# Designing a nanobody against Kingella kingae RodA

A tryptophan on a strand, accompanied by two tyrosines and several acidic residues, marks this site on the target, rod shape-determining protein RodA from Kingella kingae. The binder is a 122-residue nanobody.

Target sequence: MNFEEMRLSTGLTIDAHNSQQIEISGKIYEFPVYLGDEVCPVAYQTEQEITLNDVQAAFEQGANVLLIGTGEKQRFVSPKLVAQAASLGVGLECMTTAAACRTYMLLRSEGRKVCAWLW

Starting binder: QVQLQESGGGLVQPGGSLTLSCAASGYLFDISLMGWFRQAPGKENEGVAAIGRSSGGTTYADSVKGRFTISRDNAKDTVYLRMNSLKPEDTAIYYCASAYSAILSRRFMDYWGQGTQVTVSS

Structure prediction before any mutation:
Amino acid sequence: MNFEEMRLSTGLTIDAHNSQQIEISGKIYEFPVYLGDEVCPVAYQTEQEITLNDVQAAFEQGANVLLIGTGEKQRFVSPKLVAQAASLGVGLECMTTAAACRTYMLLRSEGRKVCAWLW
Amino acid sequence: QVQLQESGGGLVQPGGSLTLSCAASGYLFDISLMGWFRQAPGKENEGVAAIGRSSGGTTYADSVKGRFTISRDNAKDTVYLRMNSLKPEDTAIYYCASAYSAILSRRFMDYWGQGTQVTVSS
């Protein structure tokens, strides 16, 4: 194992995905999922249900960026939620799920603490 | 501030059905999730099913998909777990839980009930 493999092995690795499922660290999950310290199921139908309490959960896990993968088409959460998250020191970033997966892996490779909600 | 009371547990034969109820009381305004966890003898507490408070989005553990159905009666602040096709492996204490976040993980649960026993045996 080299140093880059060790660094990546300390967190979740997104291996593959399609419109219904995502492979993370060798295991298959169905959307939607939350990626924090581990992969968790979530009880929301869409990103529009995310509240400041959900942002607080990511903040408490040490993240200053919360990625929101909105599926095949980009959608946005309310500007009010974005502003409230920023007041906690958390950047909310809405994008397609494919883009969120790429961004998640980029930020992790930079040693950044990042959480994600993916649909 | 939130109190959760489970009911409906009991003894049932394999293949049978039970419905658990969880009545919530107190200040529920910011609660995003209500759900069920279970702990079998000698095993870790695991999430079973959860329902979101706003749109009623649901999620289930793989081991219960297709057999269990979670539902909610908002007028009564009550959540139900309809358990069909019960197996001996479903034997556990079932706990109702609620959280300010909609993430189904025991570490994010803010309130817990006392539990109700479900025993599946012939």
């Amino acid at each position: 194992m080299n140093f880059e493999e060790m660094r990546l092995s300390t967190g979740l690795t997104i291996d593959a995905h399609n419109s219904q499922q995502i492979e993370i660290s060798g295991k298959i999950y169905e959307f939607p999922v939350y990626l924090g310290d581990e992969v968790c199921p979530v009880a929301y139908q869409t990103e529009q249900e995310i509240t400041l309490n959900d942002v607080q959960a990511a903040f408490e896990q040490g993240a200053n960026v919360l990625l929101i993968g909105t599926g095949e088409k980009q959608r946005f959460v309310s500007p009010k939620l974005v502003a409230q998250a920023a007041s906690l020191g958390v950047g909310l970033e809405c994008m397609t799920t494919a883009a969120a997966c790429r961004t998640y892996m980029l930020l992790r490779s930079e040693g950044r603490k990042v959480c994600a909600w993916l649909w | 501030q939130v109190q959760l009371q489970e009911s409906g547990g009991g003894l049932v034969q394999p293949g049978g059905s039970l419905t658990l109820s969880c009545a919530a009381s107190g200040y529920l305004f910011d609660i995003s999730l209500m759900g069920w966890f279970r702990q079998a003898p000698g095993k870790e507490n695991e999430g079973v099913a959860a329902i979101g408070r706003s749109s009623g989005g649901t999620t289930y553990a793989d081991s219960v998909k297709g057999r269990f159905t979670i539902s909610r009666d908002n007028a009564k602040d009550t959540v139900y777990l309809r358990m069909n096709s019960l197996k001996p492996e479903d034997t556990a204490i079932y706990y109702c839980a609620s959280a300010y976040s909609a993430i189904l993980s025991r570490r994010f649960m803010d309130y817990w009930g006392q539990g109700t026993q479900v025993t599946v045996s012939s």

Structures and outcomes alike are computed: each verdict rests on a predicted interface, not an assay. Numbering runs sequentially along each chain rather than following an antibody scheme, and residues belong to the binder unless marked as the target's.

At the start, CDR3 pairs its backbone with target P41 and A43 and sets I103 against target W117. CDR1 reaches target Y44, and CDR2 reaches target E49. Each mutant is compared with the parent, the best design so far.

## 1. S101G/R107G

Is binding preserved, improved or reduced following S101G/R107G?

Prediction: Greatly reduced.

In the parent's CDR3, S101 hydrogen-bonds to target D54 and R107 forms a salt bridge with target D37. The mutant cannot be placed reliably on the target. Two glycines remove both side chains and may also loosen the loop.

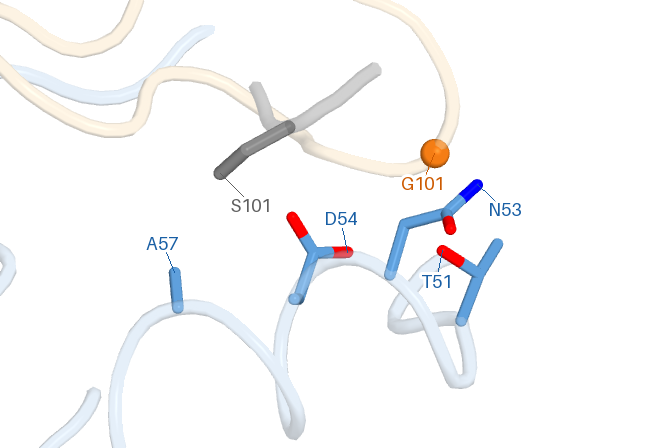
S101G overlaid on the parent's pose near target T51, N53, D54 and A57, with the old side chain gray, the new residue orange and the target blue. Only one of the repeated predictions is pictured each time, with dashes for its possible hydrogen bonds; some don't hold up in repeat predictions, and the text doesn't count them.

## 2. A50G/L104E/F108W

How does A50G/L104E/F108W affect affinity?

Prediction: Affinity decreases sharply.

The parent's A50, in CDR2, only grazes target A43. In CDR3, L104 rests on target P41, and F108 on target Y34, A57 and Q61. No dependable complex emerges for the mutant. Glutamate may suit the nonpolar proline poorly, but any of these changes could contribute.

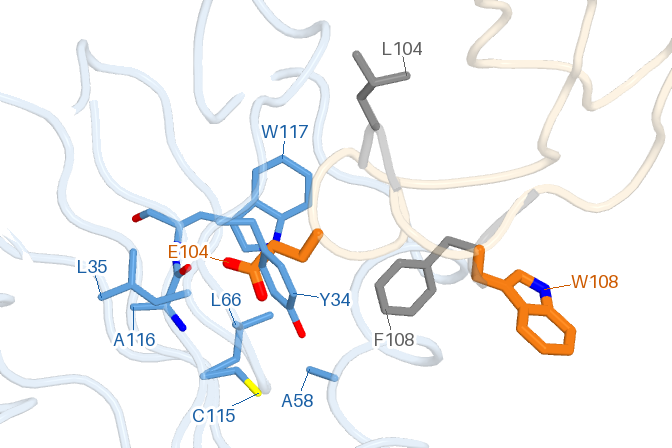
F108W and L104E overlaid on the parent's pose, with target residues including Y34, L35 and W117.

## 3. A102G

Is A102G worth making?

Prediction: Probably, yes. A gain in binding is expected, and this mutant becomes the parent.

This CDR3 residue keeps its backbone hydrogen bonds to target A43 and D54, and trades packing against target Y44 for a backbone hydrogen bond to it. F108 loses contact with target Y34. Removing the methyl group probably lets the backbone fit more closely.

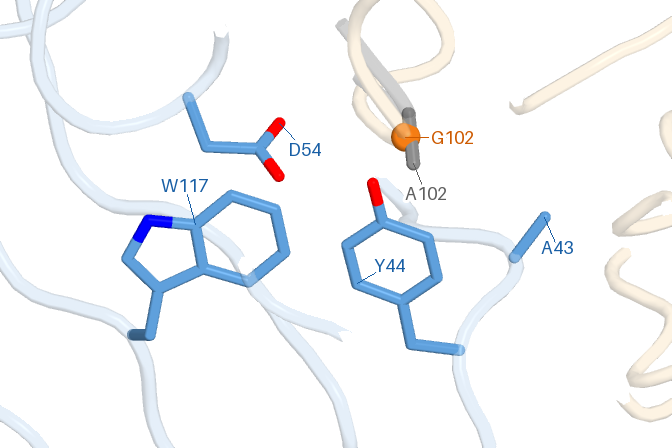
A102G with target A43, Y44, D54 and W117.

## 4. G102V

True or false: with G102V, the binder no longer binds as well as the parent?

Prediction: True, it binds far less well.

Glycine's backbone bonds to target A43, Y44 and D54, whereas valine yields no reliable pose. A branched side chain probably cannot fit where the backbone approaches so closely.

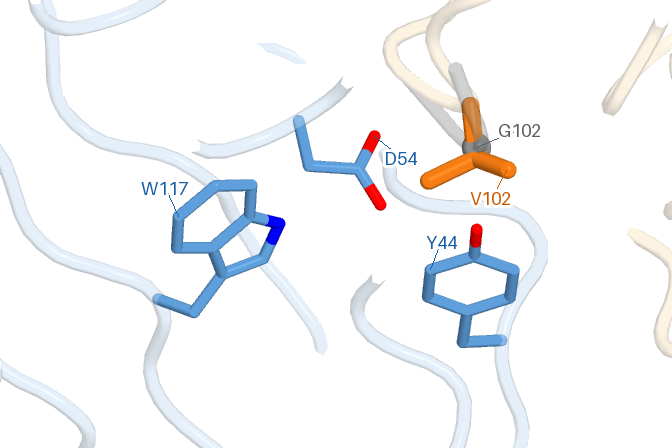
G102V with target Y44, D54 and W117.

## 5. S55K/Y100W

Does S55K/Y100W preserve, improve or reduce binding?

Prediction: Binding is reduced.

In CDR2, lysine stays against target Q45 and adds a backbone hydrogen bond there, but loses serine's bond to target E49 without forming a salt bridge. In CDR3, tryptophan touches target N53 as tyrosine does. Either change could be responsible.

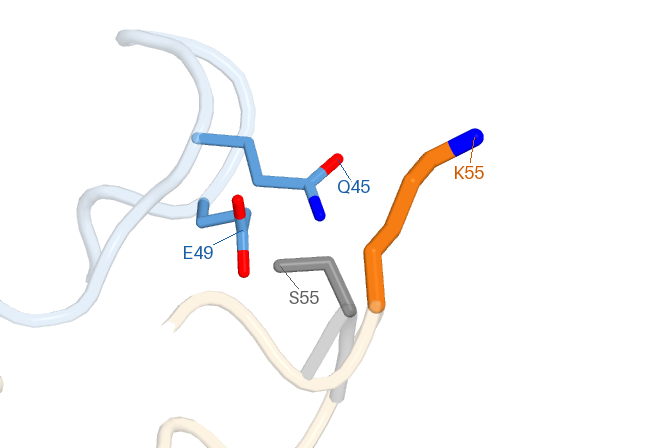
S55K with target Q45 and E49.

## 6. S32V/S55Y

What effect does S32V/S55Y have on affinity?

Prediction: Affinity decreases.

In CDR1, valine still touches target Y44 but lacks serine's hydroxyl to bond with it. Y55 replaces a hydrogen bond to target E49 with packing and adds a backbone bond to target Q45, while T59 gains contact with target A43. Either lost bond might matter.

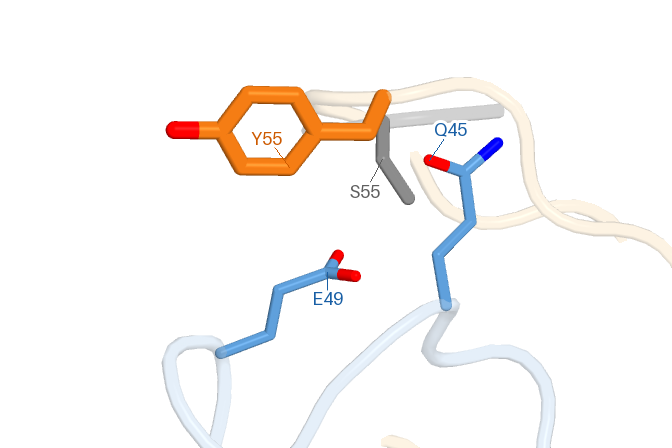
S55Y in the double mutant, with target Q45 and E49.

## 7. S55Y

Is S55Y worth making alone?

Prediction: Not for binding; no difference is expected, and the parent stays.

Tyrosine again gives up the hydrogen bond to target E49, lying against target Q45 and E49 with a backbone bond to the former. That exchange appears even, which points to S32V as the cost in mutant 6.

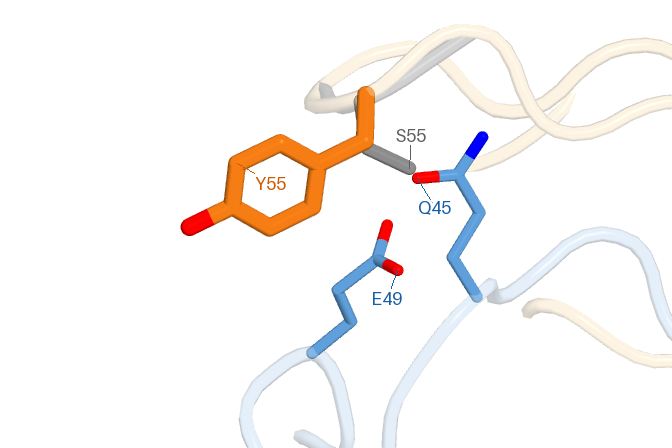
S55Y with target Q45 and E49.

## 8. I51L/Y100H

True or false: I51L/Y100H binds less well than the parent?

Prediction: False; it binds about as well, and the parent stays.

Either residue at CDR2 position 51 merely brushes target A43. Histidine keeps tyrosine's contact with target N53, suggesting that a smaller ring suffices.

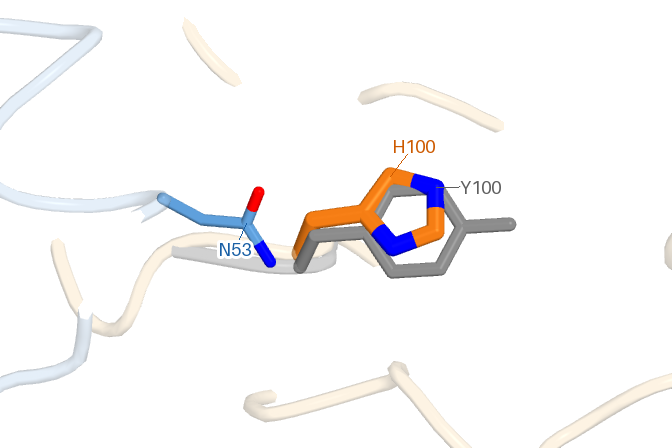
Y100H with target N53.

## 9. L104W

Is binding preserved, improved or reduced following L104W?

Prediction: Preserved. The change is not kept.

Like leucine, tryptophan covers target P41 and pairs with its backbone, while T59 loses contact with target V42. There seems to be room here for a large ring.

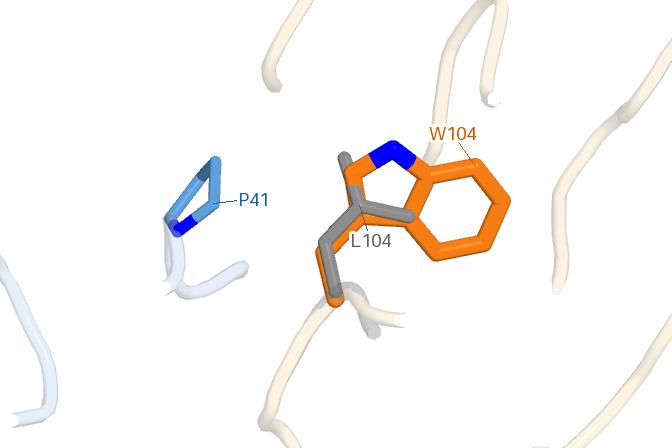
L104W with target P41.

## 10. S55H/L104F

How does affinity respond to S55H/L104F?

Prediction: Affinity increases, making this the new parent.

Histidine gives up serine's contacts with target Q45 and E49 and finds no lasting partner. F104 retains leucine's packing and backbone bond with target P41, and T59 loses target V42. These contacts do not explain the gain, although aromatic rings often stack well on proline.

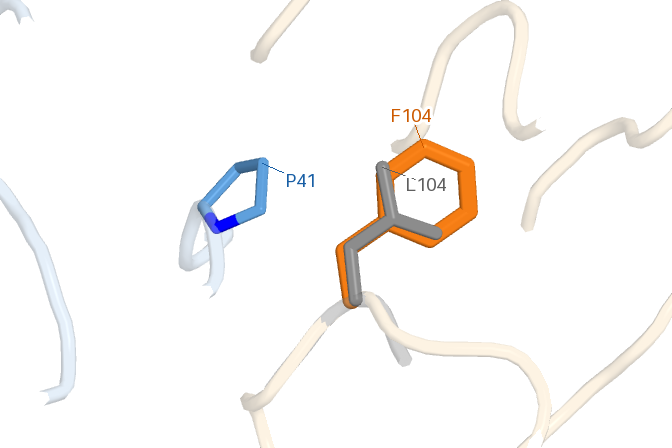
L104F with target P41.

## 11. A50E/S101Q/F108L

Is A50E/S101Q/F108L worth trying?

Prediction: Probably not; binding is expected to fall steeply.

In the parent, A50 skims target A43, S101 bonds to target D54, and F108 leans on target A57. The mutant has no trustworthy pose. Added negative charge near an acidic site or crowding at 101 could contribute, but neither is isolated.

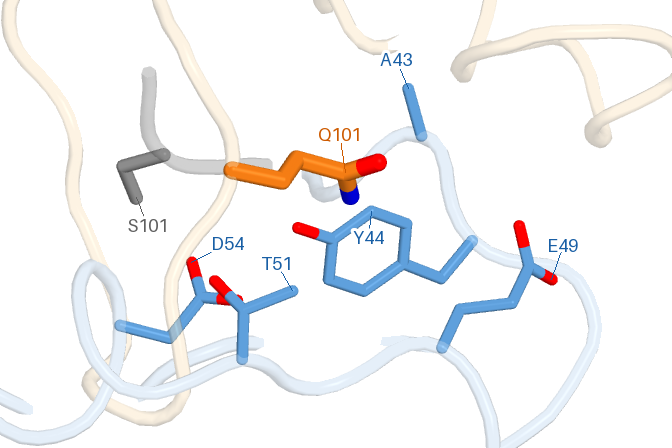
S101Q overlaid on the parent's pose, with target A43, Y44, E49, T51 and D54.

## 12. Y100T/G102S

True or false: Y100T/G102S binds less well than the parent?

Prediction: True, by a wide margin.

T100 keeps contact with target N53 and adds a backbone bond. S102 gains side-chain hydrogen bonds to target D54 and W117, but its backbone bond to target Y44 gives way to packing, as does the bond from S101 to target D54. The new bonds may come at the expense of the loop's fit.

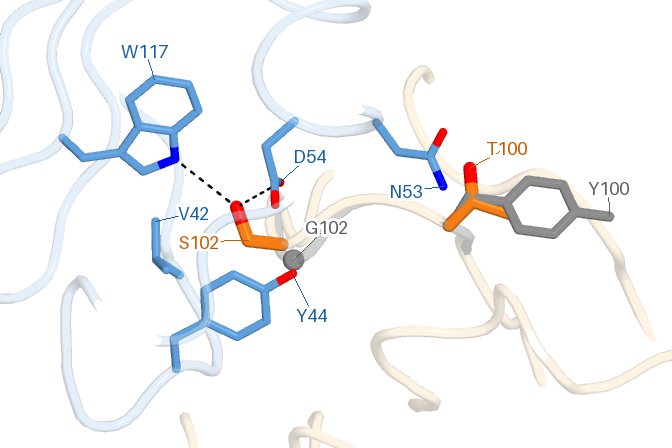
G102S and Y100T with target V42, Y44, N53, D54 and W117.

## 13. H55S

Does H55S preserve, improve or reduce binding?

Prediction: Binding is preserved, and the parent keeps H55.

Unlike histidine, serine touches target Q45 and hydrogen-bonds to both it and target E49, yet brings no evident benefit. This suggests that L104F supplies the gain in mutant 10.

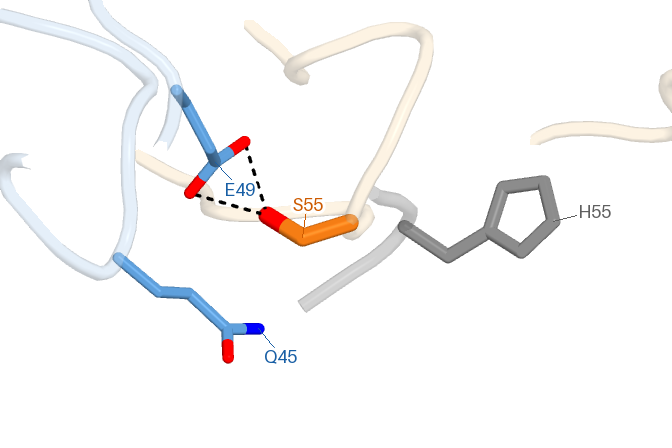
H55S with target Q45 and E49, the parent overlaid on the mutant's pose.

## 14. G57E/I103Y/F108G

What does G57E/I103Y/F108G do to affinity?

Prediction: Affinity decreases.

In CDR2, E57 settles against target A43 and Y44, where glycine makes little contact. Y103 keeps isoleucine's packing with target Y34, C40 and W117 and bonds to target Q61, while G108 loses target A57. The K65 and R107 salt bridges to target E30 and D37 disappear, along with the S101 bond to target D54. These losses plausibly outweigh the additions.

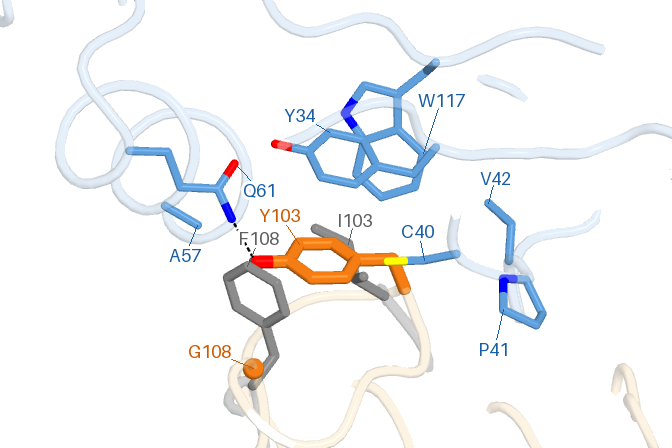
I103Y and F108G with target residues including Y34, C40, A57, Q61 and W117.

## 15. G52S/H55S/S101V

Is G52S/H55S/S101V worth making?

Prediction: Probably, yes. Stronger binding is expected, and this mutant becomes the parent.

Where G52 in CDR2 hardly reaches target A43, serine contacts target A43 and Y44. Both S52 and the restored S55 hydrogen-bond to target E49, whose carboxylate suits hydroxyl donors. V101 exchanges a bond to target D54 for packing against target N53 and D54. T59 gains target V42 and A43, while L33 loses the latter. Since H55S alone is neutral, the benefit probably involves G52S, S101V or both.

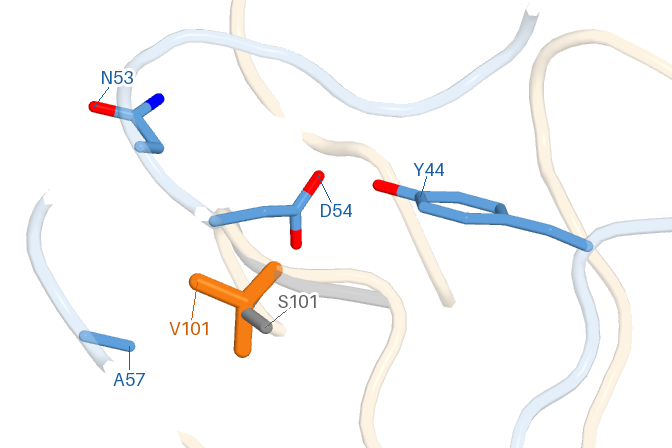
S101V with target Y44, N53, D54 and A57.

## 16. S54T/G57T/G102A

True or false: S54T/G57T/G102A binds less well than the parent?

Prediction: True, much less well.

In CDR2, T54 keeps serine's bond to target E49, and T57 adds packing against target A43 and Y44. A102 presses on the same pair and loses the backbone bonds to target Y44 and D54. S32 also parts from target Y44, and S52 loses its bond to target E49. Mutant 3 makes alanine the likeliest cause, though the threonines may contribute.

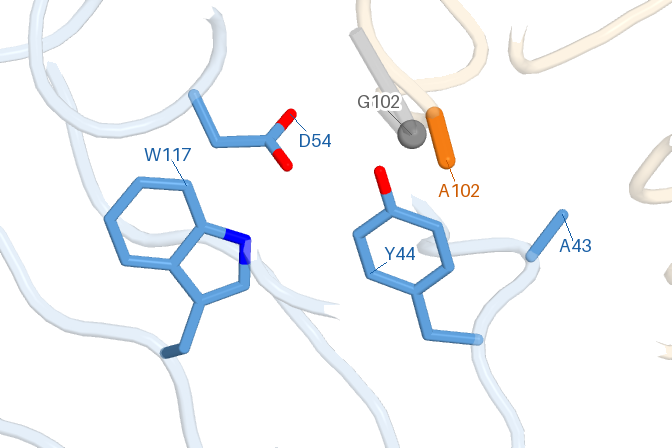
G102A with target A43, Y44, D54 and W117.

## 17. S52E/G102K/F104R

Is binding preserved, improved or reduced following S52E/G102K/F104R?

Prediction: Greatly reduced.

No convincing complex is found. Glutamate may repel target E49, to which S52 bonds; lysine probably crowds the backbone's approach to target A43, Y44 and D54; and arginine removes the ring covering target P41. Their separate effects are unknown.

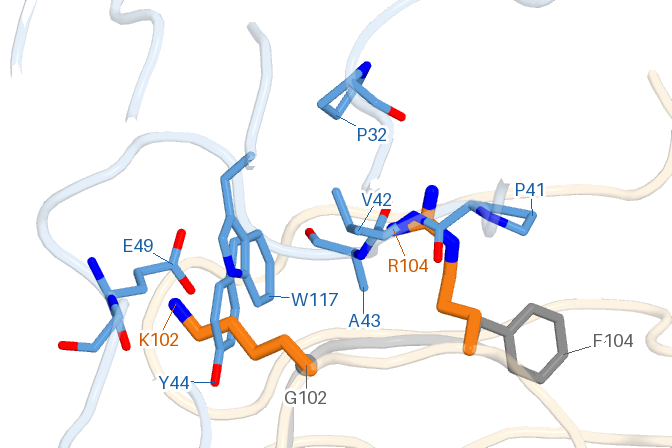
G102K and F104R overlaid on the parent's pose, with target residues including P41, A43, Y44 and W117.

## What this target wants

The best design is mutant 15, which carries G52S/S101V/A102G/L104F relative to the start. It is predicted to bind far better than the starting binder, with a confidently modelled interface.

Final binder: QVQLQESGGGLVQPGGSLTLSCAASGYLFDISLMGWFRQAPGKENEGVAAISRSSGGTTYADSVKGRFTISRDNAKDTVYLRMNSLKPEDTAIYYCASAYVGIFSRRFMDYWGQGTQVTVSS

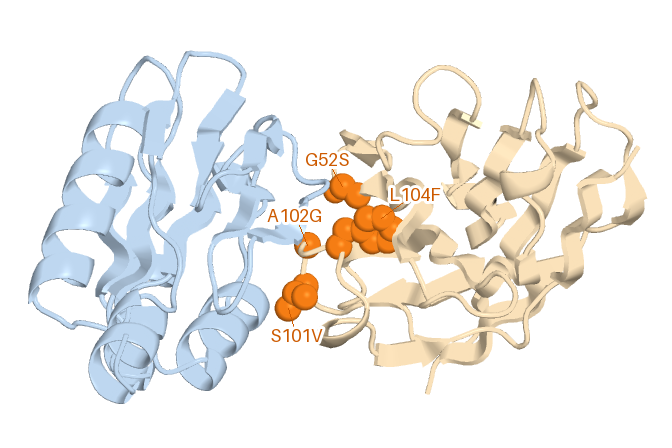
The final complex, with the target pale blue, the binder pale orange and side chains that differ from the start as orange spheres.

The predictions most clearly favor glycine at 102, whose backbone bonds to target A43, Y44 and D54. Around it they favor hydrophobic residues: V101 against target N53 and D54, I103 against target Y34, C40 and W117, and F104 over target P41. Phenylalanine has the best support of these, since 101 and 103 are never changed alone.

Small hydroxyl-bearing side chains appear to suit the polar side of the site, with S32 bonding to target Y44, and S52, S54 and S55 to target E49. Position 55 also tolerates tyrosine or histidine. The favored design retains T59 along target P41 to A43, rings at 100 and 108 against target N53 and A57, and the K65 and R107 salt bridges to target E30 and D37.

The predictions argue against adding a side chain at 102 or removing the hydroxyl at 32. Less certainly, because the changes come in combination, they also disfavor charge at 104 and replacing R107 or F108.